# Designing a minibinder for an Aspergillus Y3-like protein

The target was a glycan binding protein Y3-like domain-containing protein from Aspergillus.

Target sequence: MYFTGLSVLAVALALPNFALSKPHCESSAVEPWRYEAGRSAAAHGIDKWCNNIAPSRFNAEQEVKICLEVDAGSRNLNLWFKNTNHHKADLSIDYCKSLLKAIVDSCTGVGYDNTNSGWYGRAYSANTCIV

Starting minibinder: MEEKIRRITVKIINDGKEIIVKAEPRKDPNYFIVYVEADEELRKIILEKLGIKKPKIVLTEEQFKKLIKAAINL

Predicted starting complex, target first:
């Protein structure tokens, strides 16, 4: 038996996914991600950073904070990752990129996602490095 | 068009202790001047794992990746 109408509802897609989370946006003095060029610059910084720190295994509750300083100080990119599990967990390159880019795509200059998958990510553009 | 990165600063917290790694690109962008700032014992352990005897070092990007991963996995 098949339900074309129910498959249009995409039974799996229509069901709540308790593992899903979404970025939370914060106020920012500078909002470079409002513009496609600003989002692209942040995404490139995220690619560079994730390619350099992943794949890697984080200890339980371990955090890593990064600042990418650029010529225009108000556009420094600050990235935080934390393994929020009580056990070691592997950070993949693709997950590093997708988590942080989702924040940039959802917010205007500052955001975080405390995921249900055992990772916390934060991204923000600022004129200072906060590590 | 991409912004030129002047410096990368990484802070890793391991067992309540901080390790700070700063990397500045050289004229050849495949190489970085790297500084490691940590408690004396912890810095010595990290640098010894990588066979490095100086606190200021020139690393390739691949060597920088290895340093960061070693510091995470202490």
């Amino acid at each position: 038996m098949y339900f074309t109408g129910l498959s249009v509802l995409a039974v799996a897609l229509a069901l709540p996914n308790f593992a899903l989370s979404k970025p939370h946006c914060e106020s920012s003095a500078v909002e470079p991600w409002r513009y496609e060029a600003g989002r692209s610059a942040a995404a490139h910084g995220i690619d560079k950073w994730c390619n350099n720190i992943a794949p890697s295994r984080f200890n339980a509750e371990q955090e890593v904070k990064i600042c990418l300083e650029v010529d225009a100080g108000s556009r420094n990119l600050n990235l935080w990752f934390k393994n929020t599990n009580h056990h070691k967990a592997d950070l993949s390159i693709d997950y590093c990129k997708s988590l942080l880019k989702a924040i940039v795509d959802s917010c205007t200059g500052v955001g975080y996602d405390n995921t249900n998958s055992g990772w916390y990510g934060r991204a923000y553009s600022a004129n200072t490095c906060i590590v | 068009m991409e912004e030129k990165i002047r410096r990368i600063t990484v802070k890793i917290i391991n067992d309540g202790k901080e390790i700070i790694v700063k990397a500045e690109p050289r004229k050849d962008p495949n190489y970085f001047i790297v500084y490691v700032e940590a408690d004396e014992e912890l810095r010595k352990i990290i640098l010894e794992k990588l066979g490095i005897k100086k606190p200021k070092i020139v690393l390739t990007e691949e060597q920088f990746k290895k340093l960061i991963k070693a510091a995470i996995n202490l």

The structures were models, and every gain, loss or tie in binding was computed rather than measured.

## Helix 2 and the N-terminal end

The first trial, F64→P in the binder's second helix, was predicted to weaken binding. F64 had only grazed target N52, and proline made no stable contact. Nearby, binder I68 moved from target I53 to W49. Proline lacks the backbone NH that a helix needs, so it may have distorted this one. The starting design remained the running best.

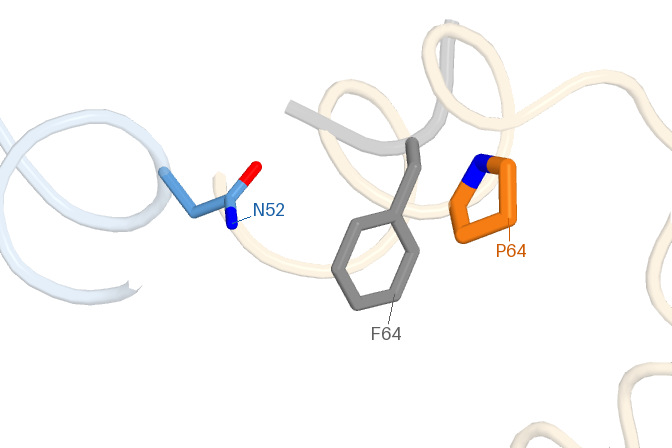
F64→P beside target N52, with the old side chain in gray, the new one in orange and target residues in blue. Each close-up shows one of several predicted models, with close polar atoms joined by dashes; only those that persist from model to model count as bonds in the text.

E2→Q, in the binder's N-terminal loop, was expected to leave affinity about the same. The glutamate had hydrogen-bonded to target H44 and rested against it. Glutamine made no lasting contact, and binder E3 also lost its salt bridge to target R75. These interactions apparently counted for little, and the substitution was not kept.

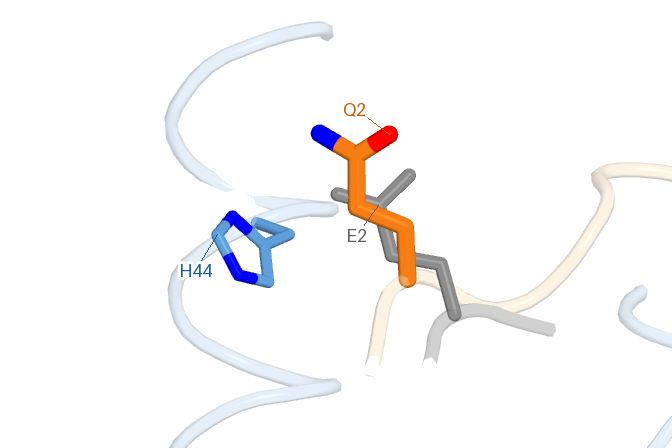
E2→Q near target H44.

With R7→K in strand 1, predicted binding held steady. Lysine retained the backbone hydrogen bond and packing with target E69 but lost arginine's salt bridge, suggesting that this charge pair was dispensable. The running best stayed as it was.

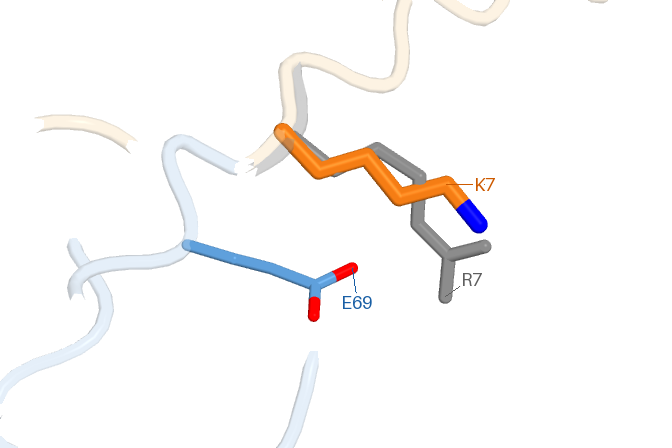
R7→K beside target E69.

E3→S/K69→F was predicted to preserve binding and was not adopted. Serine still lay against target V70, but traded the R75 salt bridge for a hydrogen bond to target S74. In helix 2, binder K69 had packed on target A54 and hydrogen-bonded to the P55 backbone, whereas phenylalanine merely brushed P55. Either both substitutions mattered little or their effects cancelled.

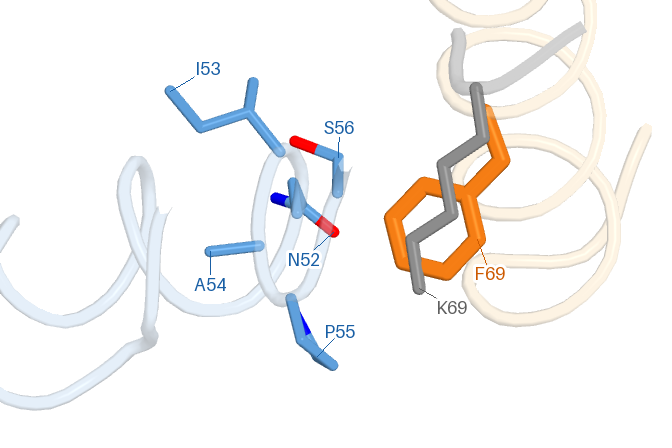
K69→F alongside target N52, I53, A54, P55 and S56.

The next trial, E2→D, was expected to make little difference to affinity. Aspartate kept the charge but, being shorter, hardly reached target H44 and lost the hydrogen bond. As with glutamine, the design seemed to manage without it, and E2 stayed.

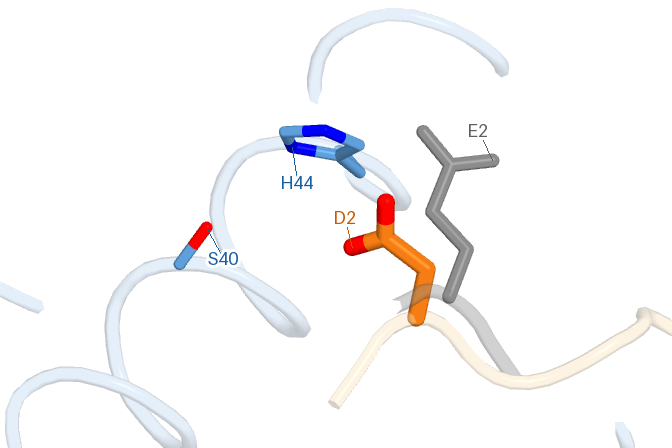
E2→D near target S40 and H44.

## Strand 1 and the target's edge strand

The T9→A/L74→F variant was expected to be a weaker binder and was discarded. Alanine kept threonine's backbone hydrogen bond to target C67 and its packing on V131. At the binder's C-terminus, phenylalanine lost leucine's faint contact with target N59, while at the other end E3 let go of target V70 and R75. Alanine favors strands less than threonine does, which may have contributed, but the trial did not separate the two substitutions.

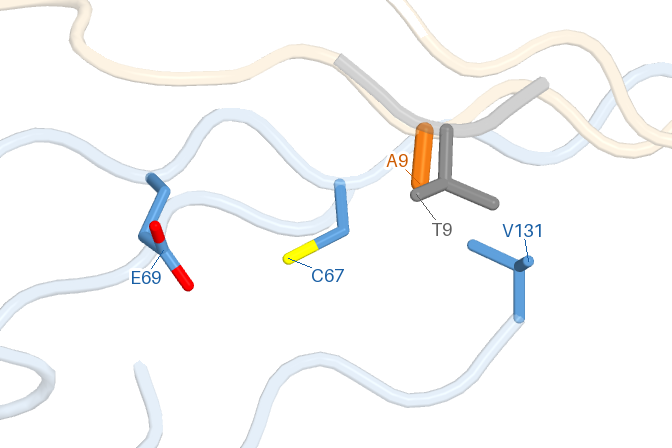
T9→A with target C67, E69 and V131.

K11→V was predicted to have a neutral effect on binding. Valine, which suits strands well, kept the backbone pairing with target K65 and the packing on V131, but could not replace lysine's hydrogen bond to the V131 backbone. That bond appeared optional, and the starting design was still the running best.

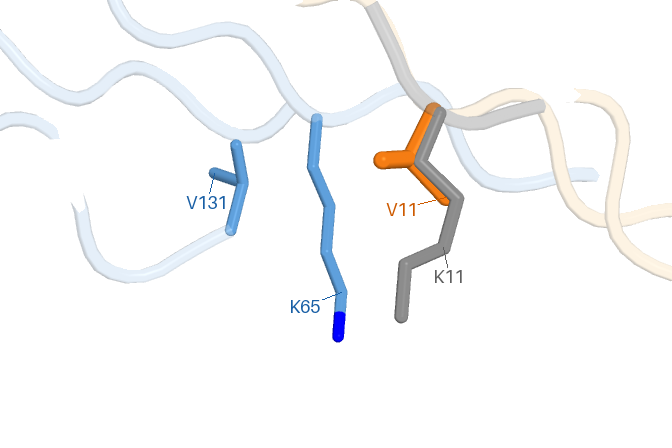
K11→V beside target K65 and V131.

At the end of strand 1, N14→D was predicted to improve binding. Asparagine had hydrogen-bonded to target N59. Aspartate kept that bond and also settled against N59 and Q62, and its carboxylate may have been a better acceptor for these amide neighbors. Binder K4 gained a backbone hydrogen bond to target D71, and binder I13 packed on target K65, though both contacts had also appeared in neutral trials. This design became the running best.

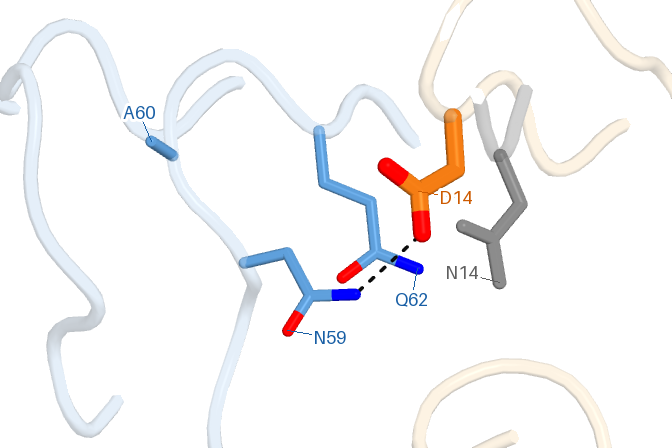
N14→D among target N59, A60 and Q62.

On that background, R6→K was expected to leave affinity essentially unchanged. Lysine maintained the backbone hydrogen bond and packing with target E69, gave up the salt bridge and added packing on target V70. As at position 7, the strand pairing seemed to matter more than the charge pair. R6 was retained.

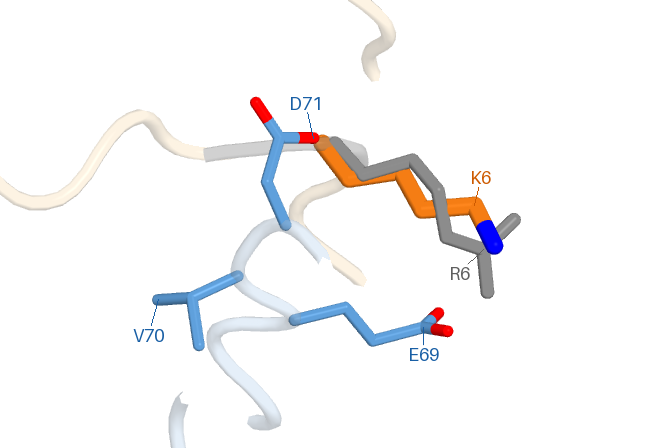
R6→K beside target E69, V70 and D71.

## The C-terminal end of helix 2

A71→K/I72→Q was predicted to impair binding severely. Lysine, like the alanine before it, only skimmed target Q62. Binder I72, however, had packed against target F58 and V64 and made a backbone hydrogen bond to Q62, and glutamine replaced all of this with a hydrogen bond to target S56. Binder E61 also lost its salt bridge to target K48. A polar amide on a hydrophobic patch was the likeliest cause, although the bulky lysine could have shared the blame. The pair was dropped.

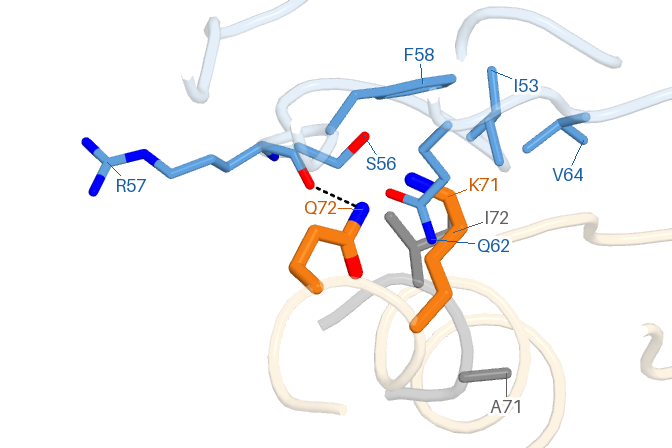
A71→K/I72→Q with target I53, S56, R57, F58, Q62 and V64.

I57→A/N73→E was expected to enhance affinity. Binder position 57, in strand 4, had no steady contact with the target in either form. N73 had only just reached target R57, whereas the longer glutamate packed against it and hydrogen-bonded to its backbone. Binder K69 meanwhile shifted from target A54 to the P55 backbone. The new R57 contacts offered the most direct explanation, but an effect of alanine on the binder's fold could not be excluded. Both substitutions joined D14 in the running best.

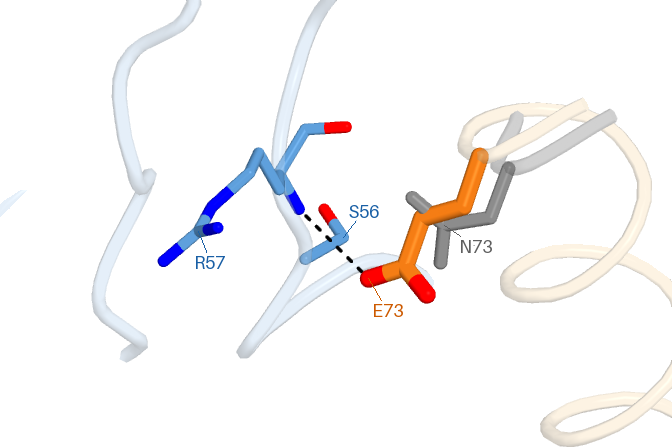
N73→E next to target S56 and R57.

## Along the strand and helix faces

R6→K, tried again on the updated design, was predicted to neither strengthen nor weaken binding. Once more lysine exchanged the salt bridge with target E69 for packing on V70 while the backbone pairing held. Arginine stayed in place.

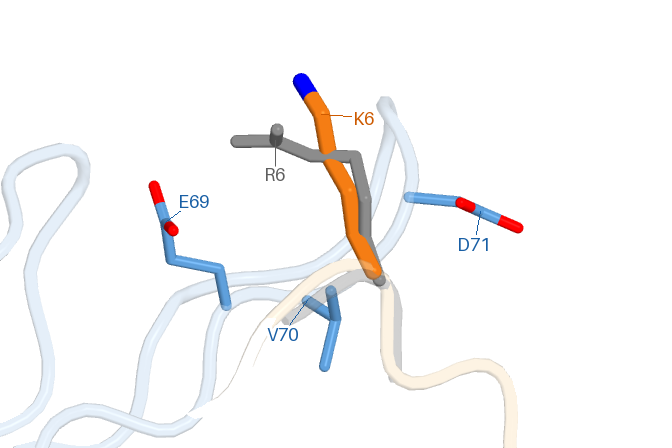
R6→K with target E69, V70 and D71.

For E61→D in helix 2, the expected affinity was much the same. In this running best, E61 sat only loosely by target K48 and N52, while aspartate formed a salt bridge with K48. Exposed charge pairs compete with water and often yield little, which may explain the tie. The substitution was not carried forward.

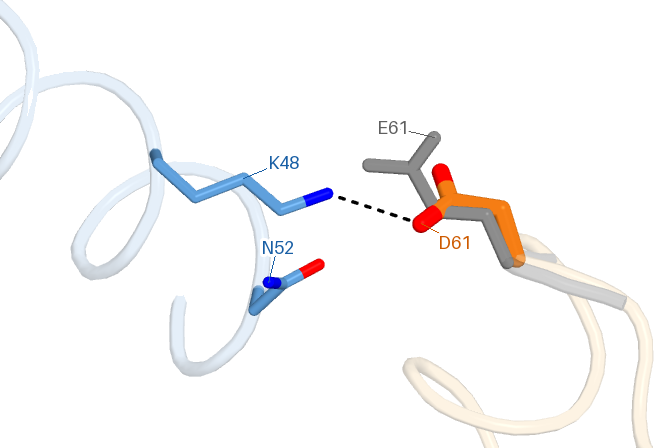
E61→D near target K48 and N52.

V10→L in strand 1 was also predicted to preserve binding. Valine had packed on target I66, and the larger leucine reached W49 and V64 as well, with binder I8 and I68 also meeting W49. The site had room for a bigger hydrophobic group, but the contacts did not explain why this brought no gain. V10 remained.

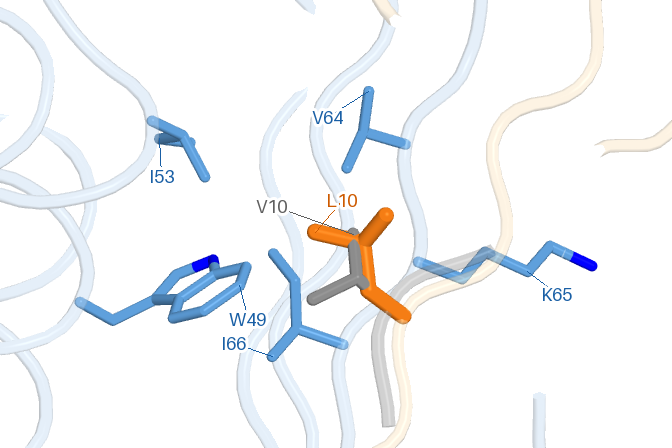
V10→L among target W49, I53, V64, K65 and I66.

The K4→E/K65→R variant was expected to be a comparable binder and did not replace the running best. Binder position 4 held target D71 through its backbone, which probably explains why reversing the charge was tolerated. In helix 2, arginine lay against target N52 just as lysine had.

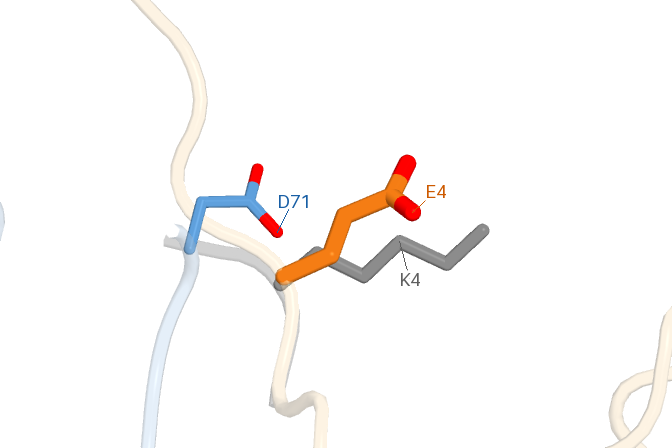
K4→E beside target D71.

F64→T/I72→A was predicted to weaken binding sharply and was rejected. Binder F64 had been packing on target N52, a contact that threonine lost. Alanine kept the backbone hydrogen bond to target Q62 but gave up isoleucine's packing on S56, F58 and V64. Binder I68 also left target I53, and E73 left R57. Shrinking both hydrophobic side chains probably loosened the helix's hold, though neither substitution was tested alone.

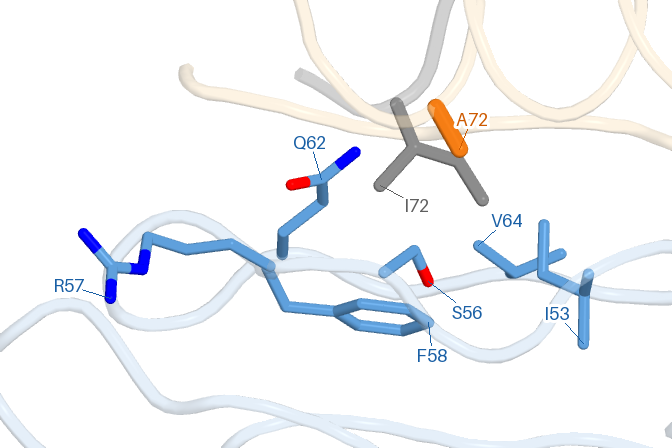
I72→A with target I53, S56, R57, F58, Q62 and V64.

## The interface as a whole

The best design overall carried N14→D/I57→A/N73→E and was expected to be a stronger binder than the starting design.

Final sequence: MEEKIRRITVKIIDDGKEIIVKAEPRKDPNYFIVYVEADEELRKIILEKLGIKKPKAVLTEEQFKKLIKAAIEL

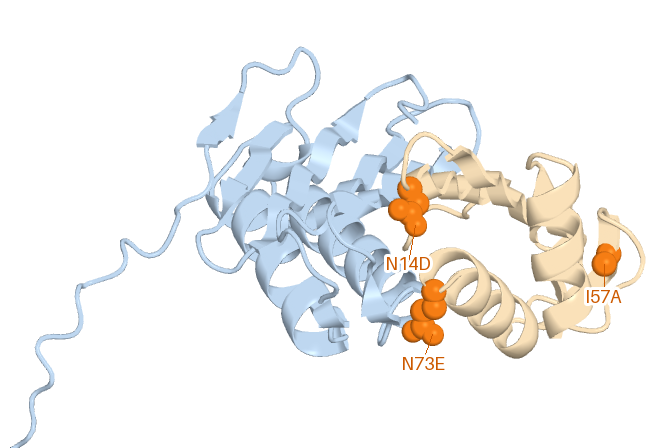
The final complex, with the target in pale blue, the binder in pale orange and side chains that differ from the start as orange spheres.

The predictions favored a binder that pairs strand 1 with the target's backbone at E63, K65, C67 and E69, while binder I8, V10 and I12 cover target L68, I66 and V64. Leucine served as well as valine at position 10. At the strand's end, aspartate at binder position 14 was preferred to asparagine beside target N59 and Q62.

On helix 2, the favored arrangement had a bulky hydrophobic residue at binder position 72 against target F58 and V64, with I68 on target I53 and F64 by target N52. Glutamate at position 73, reaching target R57, was favored together with alanine at binder position 57.

The predictions argued against proline at binder position 64, against T9→A/L74→F, and most strongly against the pairs that made position 72 small or polar. Salt bridges to target K48, E69 and R75, and the hydrogen bond to H44, could come or go with little predicted effect on binding.